User: The target is a bacterial anti-sigma factor antagonist: MEMTISKERQTTIFTLKGRLDSNTAPQFEKQLHDFLVAPSSHLVFDFDDLEYISSAGLRIILNTAKAYNSSPYRFVACAMQEHVQEVFEISGFDSFITIHRSVDESLAALNEE
The starting antibody Fv, numbered sequentially along each chain: VH: QVQLVQSGAEVKKPGSSVKVSCKASGYTFTTKVMHWVRQAPGQGLEWMGWIYPKSGYTQYNEKFKGRVTITADKSTSTAYMELSSLRSEDTAVYYCARAYDGSFYWGQGTTVTVSS VL: DIQMTQSPSSLSASVGDRVTITCKASQNDGIFHAWYQQKPGKAPKSLISSILGLASGVPSRFSGSGSGTDFTLTISSLQPEDFATYFCQQQYLDISTFGQGTKVEIK

Modelled complex:
């Protein structure tokens, strides 16, 4: 799995590529750690190039949502491929995580406030 | 308004099959998992399985695997549960339930009585 | 397999009593948890979920707490309409498990 972090207008964007599974989840958790302990901006996960997510990946997404829910900042996801979005729907994650079509749509929604 | 309306009560003989329907309205049927749960008289809730209507993907409780079939008709927003090789122990109220928001929204239940 | 054990299986209480029901999961998964109320002849009704808290229309005398494997439903001042059976539920991703139920009866 490859990951890129960028910032735009007080929003941090994690761009995820490849697979988020039990083999790649530990490295992702390490890079995410400081953002979850002390959220300092809105957070977007860009799933455009993420091809697979496992239960290990979903647990990280849950922990991210929990951390941001107790902060003044928002966490959203975007650009999911259909099969990844189906995993979220089957697991019920779409009920508490907002999923936008694109990074641009996410930034627009986050900056209305 | 979310509604789950189930088919009416049924009386069945041992060895036969029953097919219970659950018509959904008030939400996007295809993208929400539909569960089936039963409750024997005076007993607790027993999870049977689920369907994801968009793709027809299913999962079953191992206890019922081989006897239960869960299906969905996207055009009518209706889920079905069919239980075969019925026994008297299958006498129960059968519920459909939509999973969303970390909890279930329940249908009214369908009483199935299996007696000789 | 995750097993859910409720305690007690039944209890007798008077109107105005504080009632506490506990639920213990066999594994510490911490995904989704919920509590349901069921009256005779009726479908279960959602009371509390770990995601949303109190369900719409549920009185504030109901509260839920807990983490890890231990979860508690509390009714702070029991009312006549609260005599019912209560179930806990855990969802681990797409698999659901219910506790065996706790019947709350009038003393």
């Amino acid at each position: 799995m490859e990951m890129t972090i960028s910032k735009e207008r007080q929003t941090t964007i994690f761009t995820l590529k490849g697979r988020l599974d039990s083999n790649t989840a530990p490295q992702f958790e390490k890079q995410l750690h400081d953002f979850l302990v002390a959220p300092s901006s809105h957070l977007v996960f860009d799933f455009d190039d993420l091809e697979y997510i496992s239960s290990a990946g979903l647990r990280i997404i849950l922990n991210t949502a929990k951390a941001y829910n107790s902060s003044p900042y928002r966490f959203v996801a975007c650009a999911m491929q259909e099969h990844v979005q189906e995993v979220f729907e089957i697991s019920g994650f779409d009920s508490f995580i907002t999923i936008h079509r694109s990074v641009d749509e996410s930034l627009a929604a986050l900056n209305e406030e | 308004q979310v509604q789950l309306v189930q088919s009416g009560a049924e009386v069945k003989k041992p060895g036969s099959s029953v097919k219970v329907s659950c018509k959904a309205s008030g939400y996007t049927f295809t993208t929400k998992v539909m569960h089936w749960v039963r409750q024997a008289p005076g007993q607790g809730l027993e999870w049977m399985g689920w369907i994801y209507p968009k793709s027809g993907y299913t999962q079953y409780n191992e206890k019922f695997k081989g006897r239960v079939t869960i299906t969905a008709d996207k055009s009518t927003s209706t889920a079905y549960m069919e239980l075969s090789s019925l026994r008297s122990e299958d006498t129960a109220v059968y519920y459909c339930a939509r999973a969303y928001d970390g909890s279930f929204y329940w249908g009214q239940g369908t009483t199935v009585t299996v007696s000789s | 397999d995750i097993q859910m054990t409720q305690s007690p299986s039944s209890l007798s209480a008077s109107v105005g009593d504080r009632v506490t029901i506990t639920c213990k999961a066999s594994q510490n998964d911490g995904i989704f948890h919920a509590w349901y109320q069921q009256k005779p002849g009726k479908a279960p009704k959602s009371l509390i979920s770990s995601i949303l808290g109190l369900a719409s229309g549920v009185p504030s005398r109901f509260s839920g707490s807990g983490s890890g494997t231990d979860f508690t439903l509390t009714i702070s001042s029991l009312q006549p309409e609260d005599f019912a059976t209560y179930f806990c539920q855990q969802q681990y991703l797409d698999i659901s498990t219910f506790g065996q139920g706790t019947k709350v009866e009038i003393k």

Model: All structures and outcomes here are a model's predictions, plausible but unverified by measurement.

User: Is light Asp94→Asn predicted to improve on the starting design, our reference?

Model: No, they are roughly equal, so the reference stays. In CDR-L3, Asp94 has no steady contact, whereas Asn can donate a hydrogen bond and reaches the backbone of target Ile90. Light Leu93 loses target Ser55, perhaps offsetting that gain.

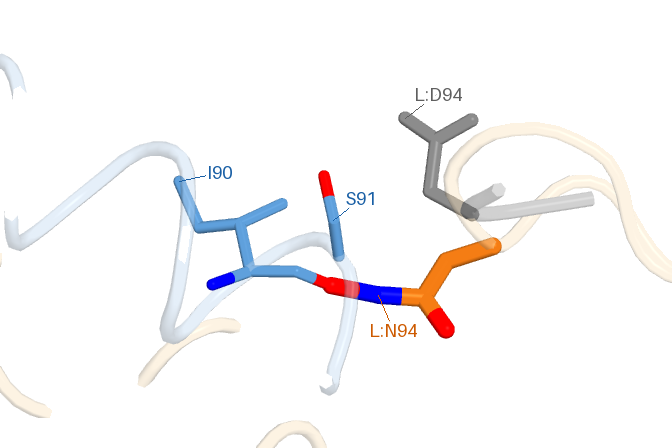
Light Asp94→Asn near target Ile90 and Ser91, with the old side chain gray, the new orange and the target blue. In every panel, a dashed line is a polar contact in that particular model; only those that persist from model to model count as bonds in the text.

User: Would heavy Ser55→Ala + Gly102→Gln be expected to mature affinity?

Model: No, predicted affinity stays flat, and neither edit is kept. Position 55 in CDR-H2 makes no steady contact either way. In CDR-H3, Gln102 only grazes target Ser95 and Phe96, adding little over the noncontacting glycine.

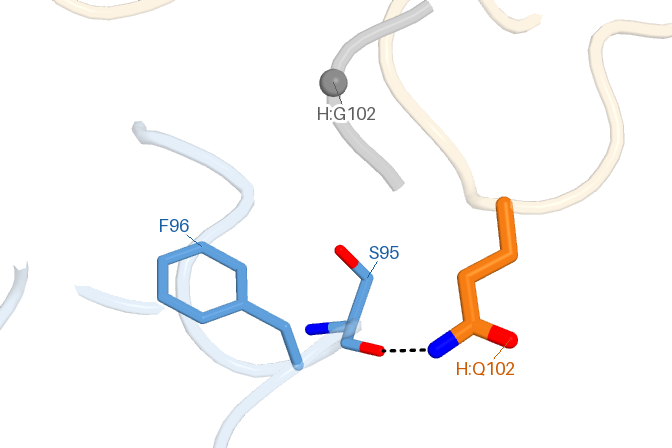
Heavy Gly102→Gln beside target Ser95 and Phe96.

User: Can light Leu93→Phe out-bind the reference?

Model: Yes, it is predicted to, and it becomes the reference. This CDR-L3 residue keeps target Leu58 and trades polar Ser55 for target Phe93, suggesting that the ring suits this hydrophobic patch. Heavy Asp101 and Gly102 also gain backbone hydrogen bonds to target Ser95.

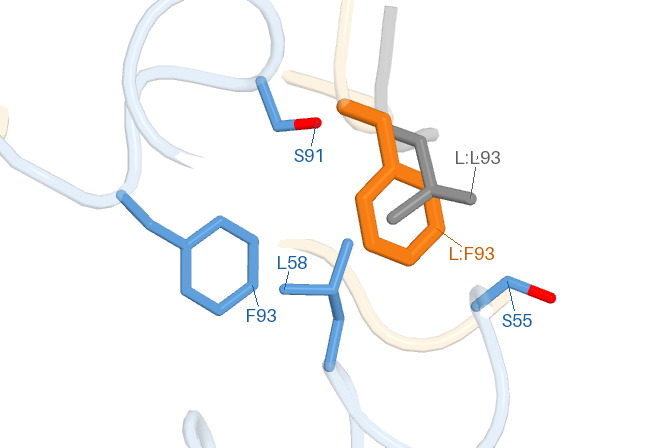
Light Leu93→Phe among target Ser55, Leu58, Ser91 and Phe93.

User: Say what light Gly30→Trp + Phe93→Leu does to the interaction.

Model: It loosens the modelled interaction and is dropped. Leu93 gives up target Leu58 and Phe93 for Ser55, undoing the earlier gain. In CDR-L1, Gly30 skims target Arg59 and Leu62, while the much larger Trp only skims Arg59.

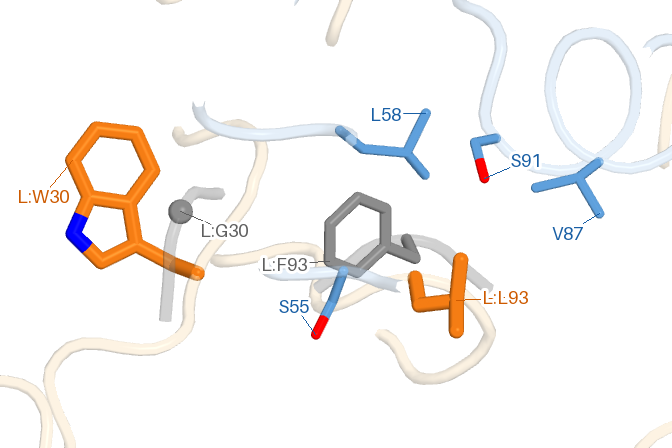
Light Phe93→Leu + Gly30→Trp, with target Ser55, Leu58, Val87 and Ser91.

User: Is light Asp29→Phe + Phe93→Tyr a predicted improvement?

Model: No, a step backward, so the reference holds. Position 29 keeps its backbone hydrogen bond to target Arg59. Tyr93 retains target Leu58 but exchanges target Phe93 for Ser55 and Val87, and the heavy chain's backbone bonds to target Ser95 disappear. The hydroxyl may fit poorly, though either edit could be responsible.

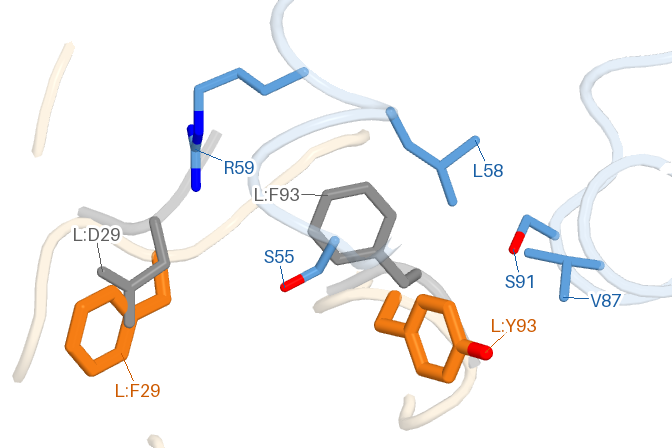
Light Phe93→Tyr + Asp29→Phe near target Ser55, Leu58, Arg59, Val87 and Ser91.

User: Would heavy Ala99→Met + light Ile31→Leu count as affinity-maturing?

Model: Yes, predicted affinity rises, and both edits carry forward. In CDR-H3, Ala99 hardly reaches target Ser95, while the longer Met rests against target Gly92. In CDR-L1, Ile31 brushes target Leu62 and Lys66, whereas Leu settles against target Leu58, Arg59 and Phe93. Both plausibly fill space better, but their contributions cannot be separated.

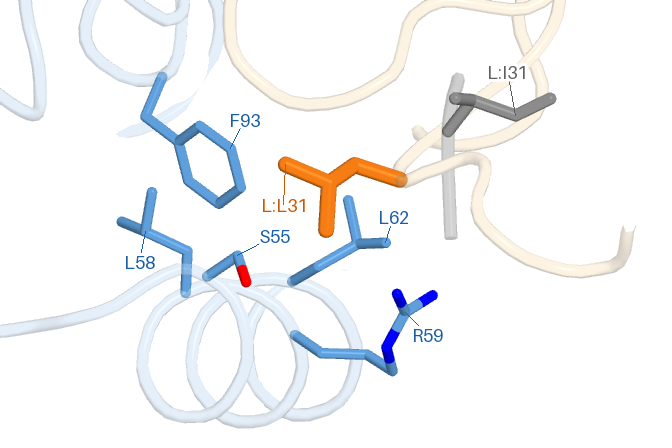
Light Ile31→Leu among target Ser55, Leu58, Arg59, Leu62 and Phe93.

User: Can heavy Met99→Leu + light Leu52→Tyr + light Phe93→Leu out-bind the reference?

Model: No, it is predicted to fall short and is set aside. Leu99 loosens methionine's hold on target Gly92, and Leu93 leaves target Leu58 and Val87 for Ser55. In CDR-L2, Tyr52 keeps target Phe96 and adds Asn69, apparently too little to compensate.

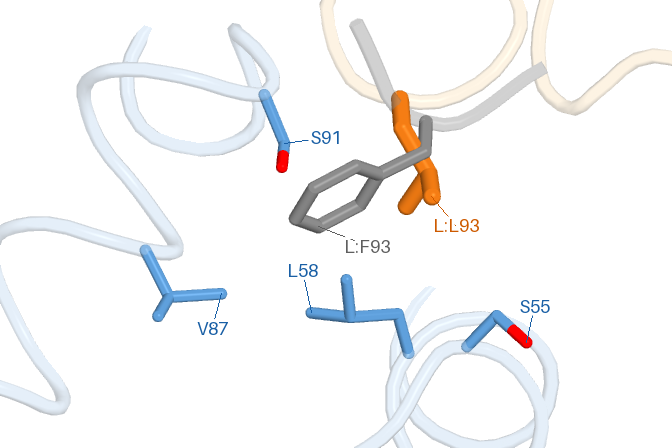
Light Phe93→Leu with target Ser55, Leu58, Val87 and Ser91.

User: What does light Leu31→Phe + Tyr92→Phe do to the interaction?

Model: Nothing notable in the model, so the reference stands. Phe31 keeps leucine's partners, target Leu58, Arg59 and Phe93, and adds Ser55. Position 92 stays peripheral with or without its hydroxyl. Position 31 seems to tolerate a larger hydrophobic group.

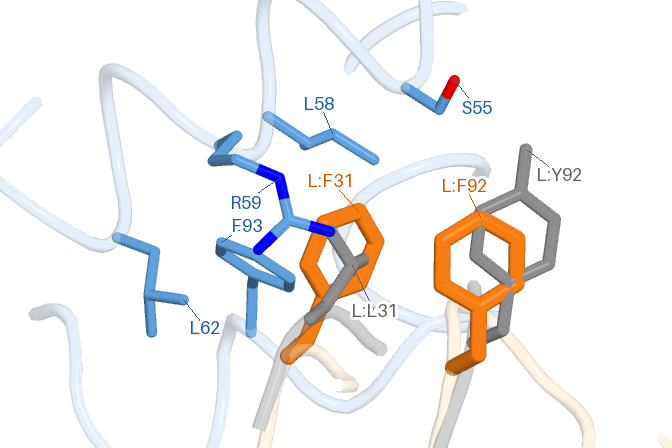
Light Leu31→Phe + Tyr92→Phe beside target Ser55, Leu58, Arg59, Leu62 and Phe93.

User: Is light Ile51→Val predicted to beat the reference?

Model: Yes, it is an improvement and is adopted. The smaller CDR-L2 side chain still meets target Leu62, Lys66 and Phe96. Its backbone hydrogen bond to target Asn69 goes, as does the bond from light Gln91 to target Ser91, so the contacts do not explain the gain.

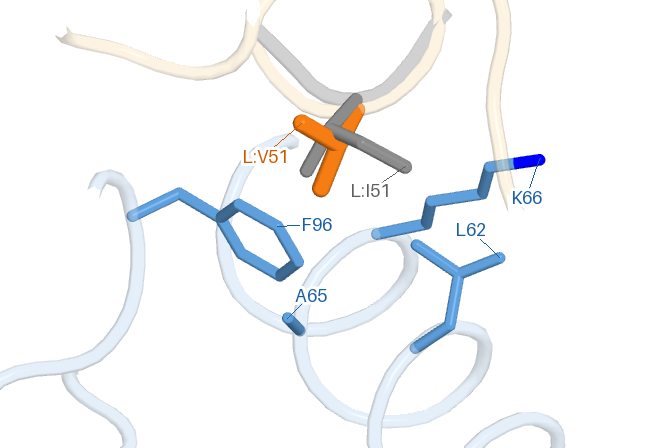
Light Ile51→Val among target Leu62, Ala65, Lys66 and Phe96.

User: Would heavy Tyr52→Trp + light Phe32→Leu + light Leu52→Phe mature affinity?

Model: No, it erodes predicted affinity and is discarded. Both light positions keep their partners. Heavy Trp52 still covers target Glu86, Glu89 and Ile90 but loses tyrosine's hydrogen bond to Glu89. Nearby, heavy Lys54 exchanges salt bridges with target Glu82 and Glu86 for one with Glu89. This disturbed polar network may be the cost, though no edit is isolated.

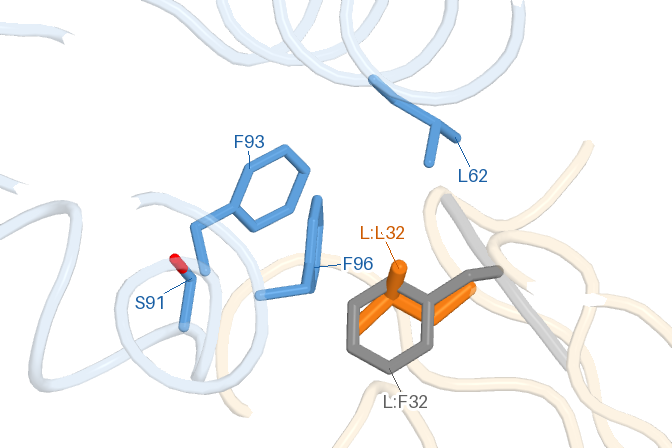
Light Phe32→Leu near target Leu62, Ser91, Phe93 and Phe96.

User: Can heavy Gly102→Leu + light Val51→Pro out-bind the reference?

Model: No, it falls short in the prediction, and the reference remains. Leu102 reaches target Phe96 but forfeits glycine's backbone hydrogen bond to target Ser95, while Pro51 loses Phe96. Heavy Asp101 and Met99 also lose their contacts, suggesting that the added bulk unseats CDR-H3.

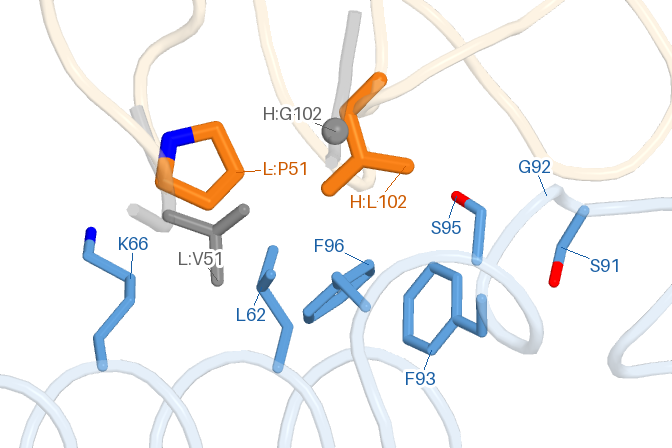
Light Val51→Pro + heavy Gly102→Leu, with target Leu62, Lys66, Ser91, Gly92, Phe93, Ser95 and Phe96.

User: Say what heavy Ser55→Arg + heavy Asp101→Glu + light Leu52→Pro does to the interaction.

Model: It tightens the modelled interaction, giving a new reference. Where Ser55 made no steady contact, the long, positive Arg forms salt bridges with target Glu82 and Glu86. Glu101 preserves the backbone bond to target Ser95. Pro52 trades packing against target Asn69 and Phe96 for a backbone hydrogen bond to Asn69. Charge pairing is an appealing explanation, but the credit belongs to the set.

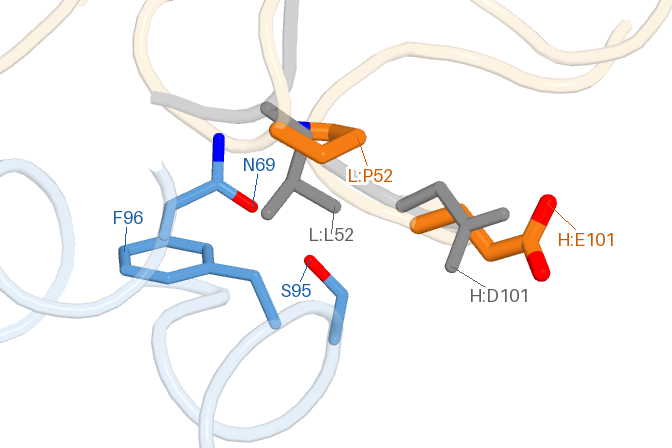
Light Leu52→Pro + heavy Asp101→Glu beside target Asn69, Ser95 and Phe96.

User: Is light Ser50→Thr a predicted improvement?

Model: No, it is roughly equal and is not retained. Threonine's extra methyl turns glancing CDR-L2 contact with target Leu62 and Lys66 into packing, without evident benefit.

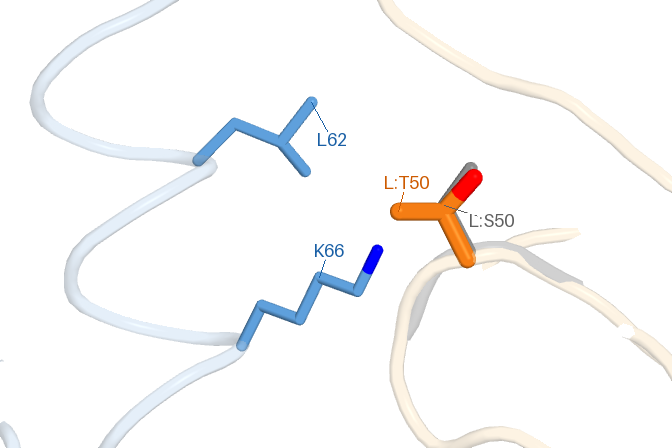
Light Ser50→Thr against target Leu62 and Lys66.

User: Would heavy Lys32→His + heavy Gly102→Leu + light Leu31→Glu mature affinity?

Model: No, predicted affinity erodes sharply, and the reference is kept. In CDR-H1, His32 loses lysine's salt bridge to target Asp94. Leu102 again swaps the bond to target Ser95 for contact with Phe96. Glu31 only brushes target Leu58, Arg59 and Phe93, where leucine packed, and its charge probably suits that largely hydrophobic surface poorly. All three may contribute.

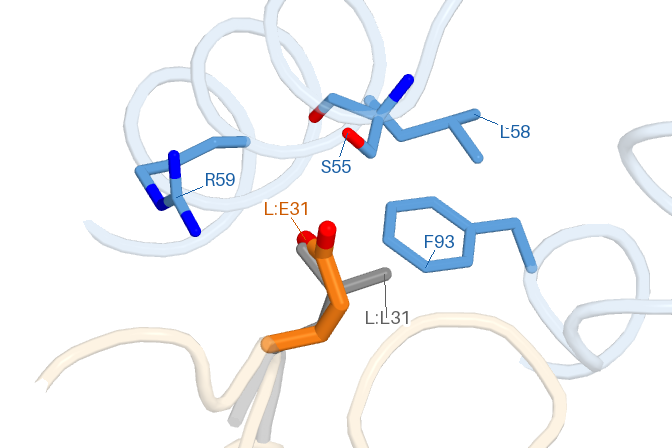
Light Leu31→Glu near target Ser55, Leu58, Arg59 and Phe93.

User: Can light Asp29→Asn out-bind the reference?

Model: No, the prediction is a tie, so Asp stays. Both residues only graze target Arg59, suggesting that the charge matters little here.

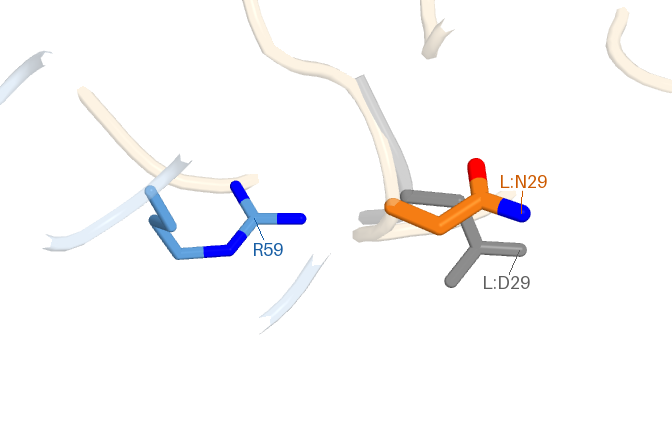
Light Asp29→Asn beside target Arg59.

User: Which design is best overall, and what does this target want?

Model: The best carries heavy Ser55→Arg + Ala99→Met + Asp101→Glu and light Ile31→Leu + Ile51→Val + Leu52→Pro + Leu93→Phe. It is predicted to bind far better than the start, with a confidently modelled interface: VH: QVQLVQSGAEVKKPGSSVKVSCKASGYTFTTKVMHWVRQAPGQGLEWMGWIYPKRGYTQYNEKFKGRVTITADKSTSTAYMELSSLRSEDTAVYYCARMYEGSFYWGQGTTVTVSS VL: DIQMTQSPSSLSASVGDRVTITCKASQNDGLFHAWYQQKPGKAPKSLISSVPGLASGVPSRFSGSGSGTDFTLTISSLQPEDFATYFCQQQYFDISTFGQGTKVEIK

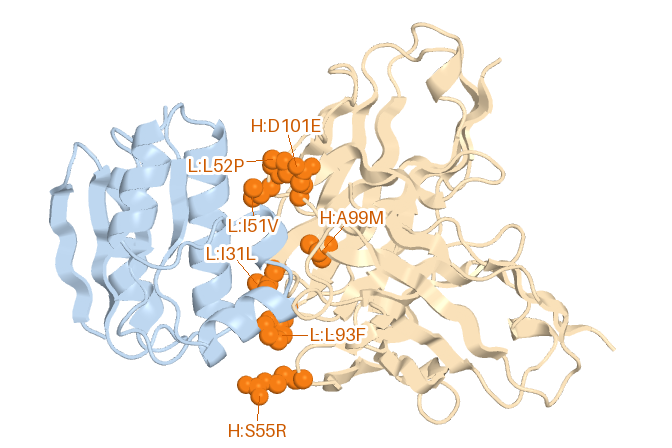
The final complex, with the target pale blue, the binder pale orange and side chains that differ from the start as orange spheres.

The predictions favor hydrophobic light-chain side chains against the target's helices: Phe at 93 against Leu58, Val87 and Ile90, Leu or Phe at 31 against Leu58 and Phe93, and Val at 51 against Ala65, Lys66 and Phe96. Light Phe93 and Val51 have the clearest support, since each helps as a single edit.

On the heavy chain, they favor positive residues facing the target's acids, with Lys54 and Arg55 at Glu82 and Glu86, and Lys32 at Asp94. Heavy Val33, Trp50 and Tyr52 cover target Ile90, and Tyr52 also hydrogen-bonds to Glu89. Heavy Met99 lies against target Gly92, while the backbone of heavy Glu101 and Gly102 holds target Ser95.

They disfavor Leu at light 93. With less certainty, because these edits come in combinations, they also argue against Tyr at light 93, Glu at light 31, Pro at light 51, Trp at heavy 52, His at heavy 32 and Leu at heavy 99 or 102.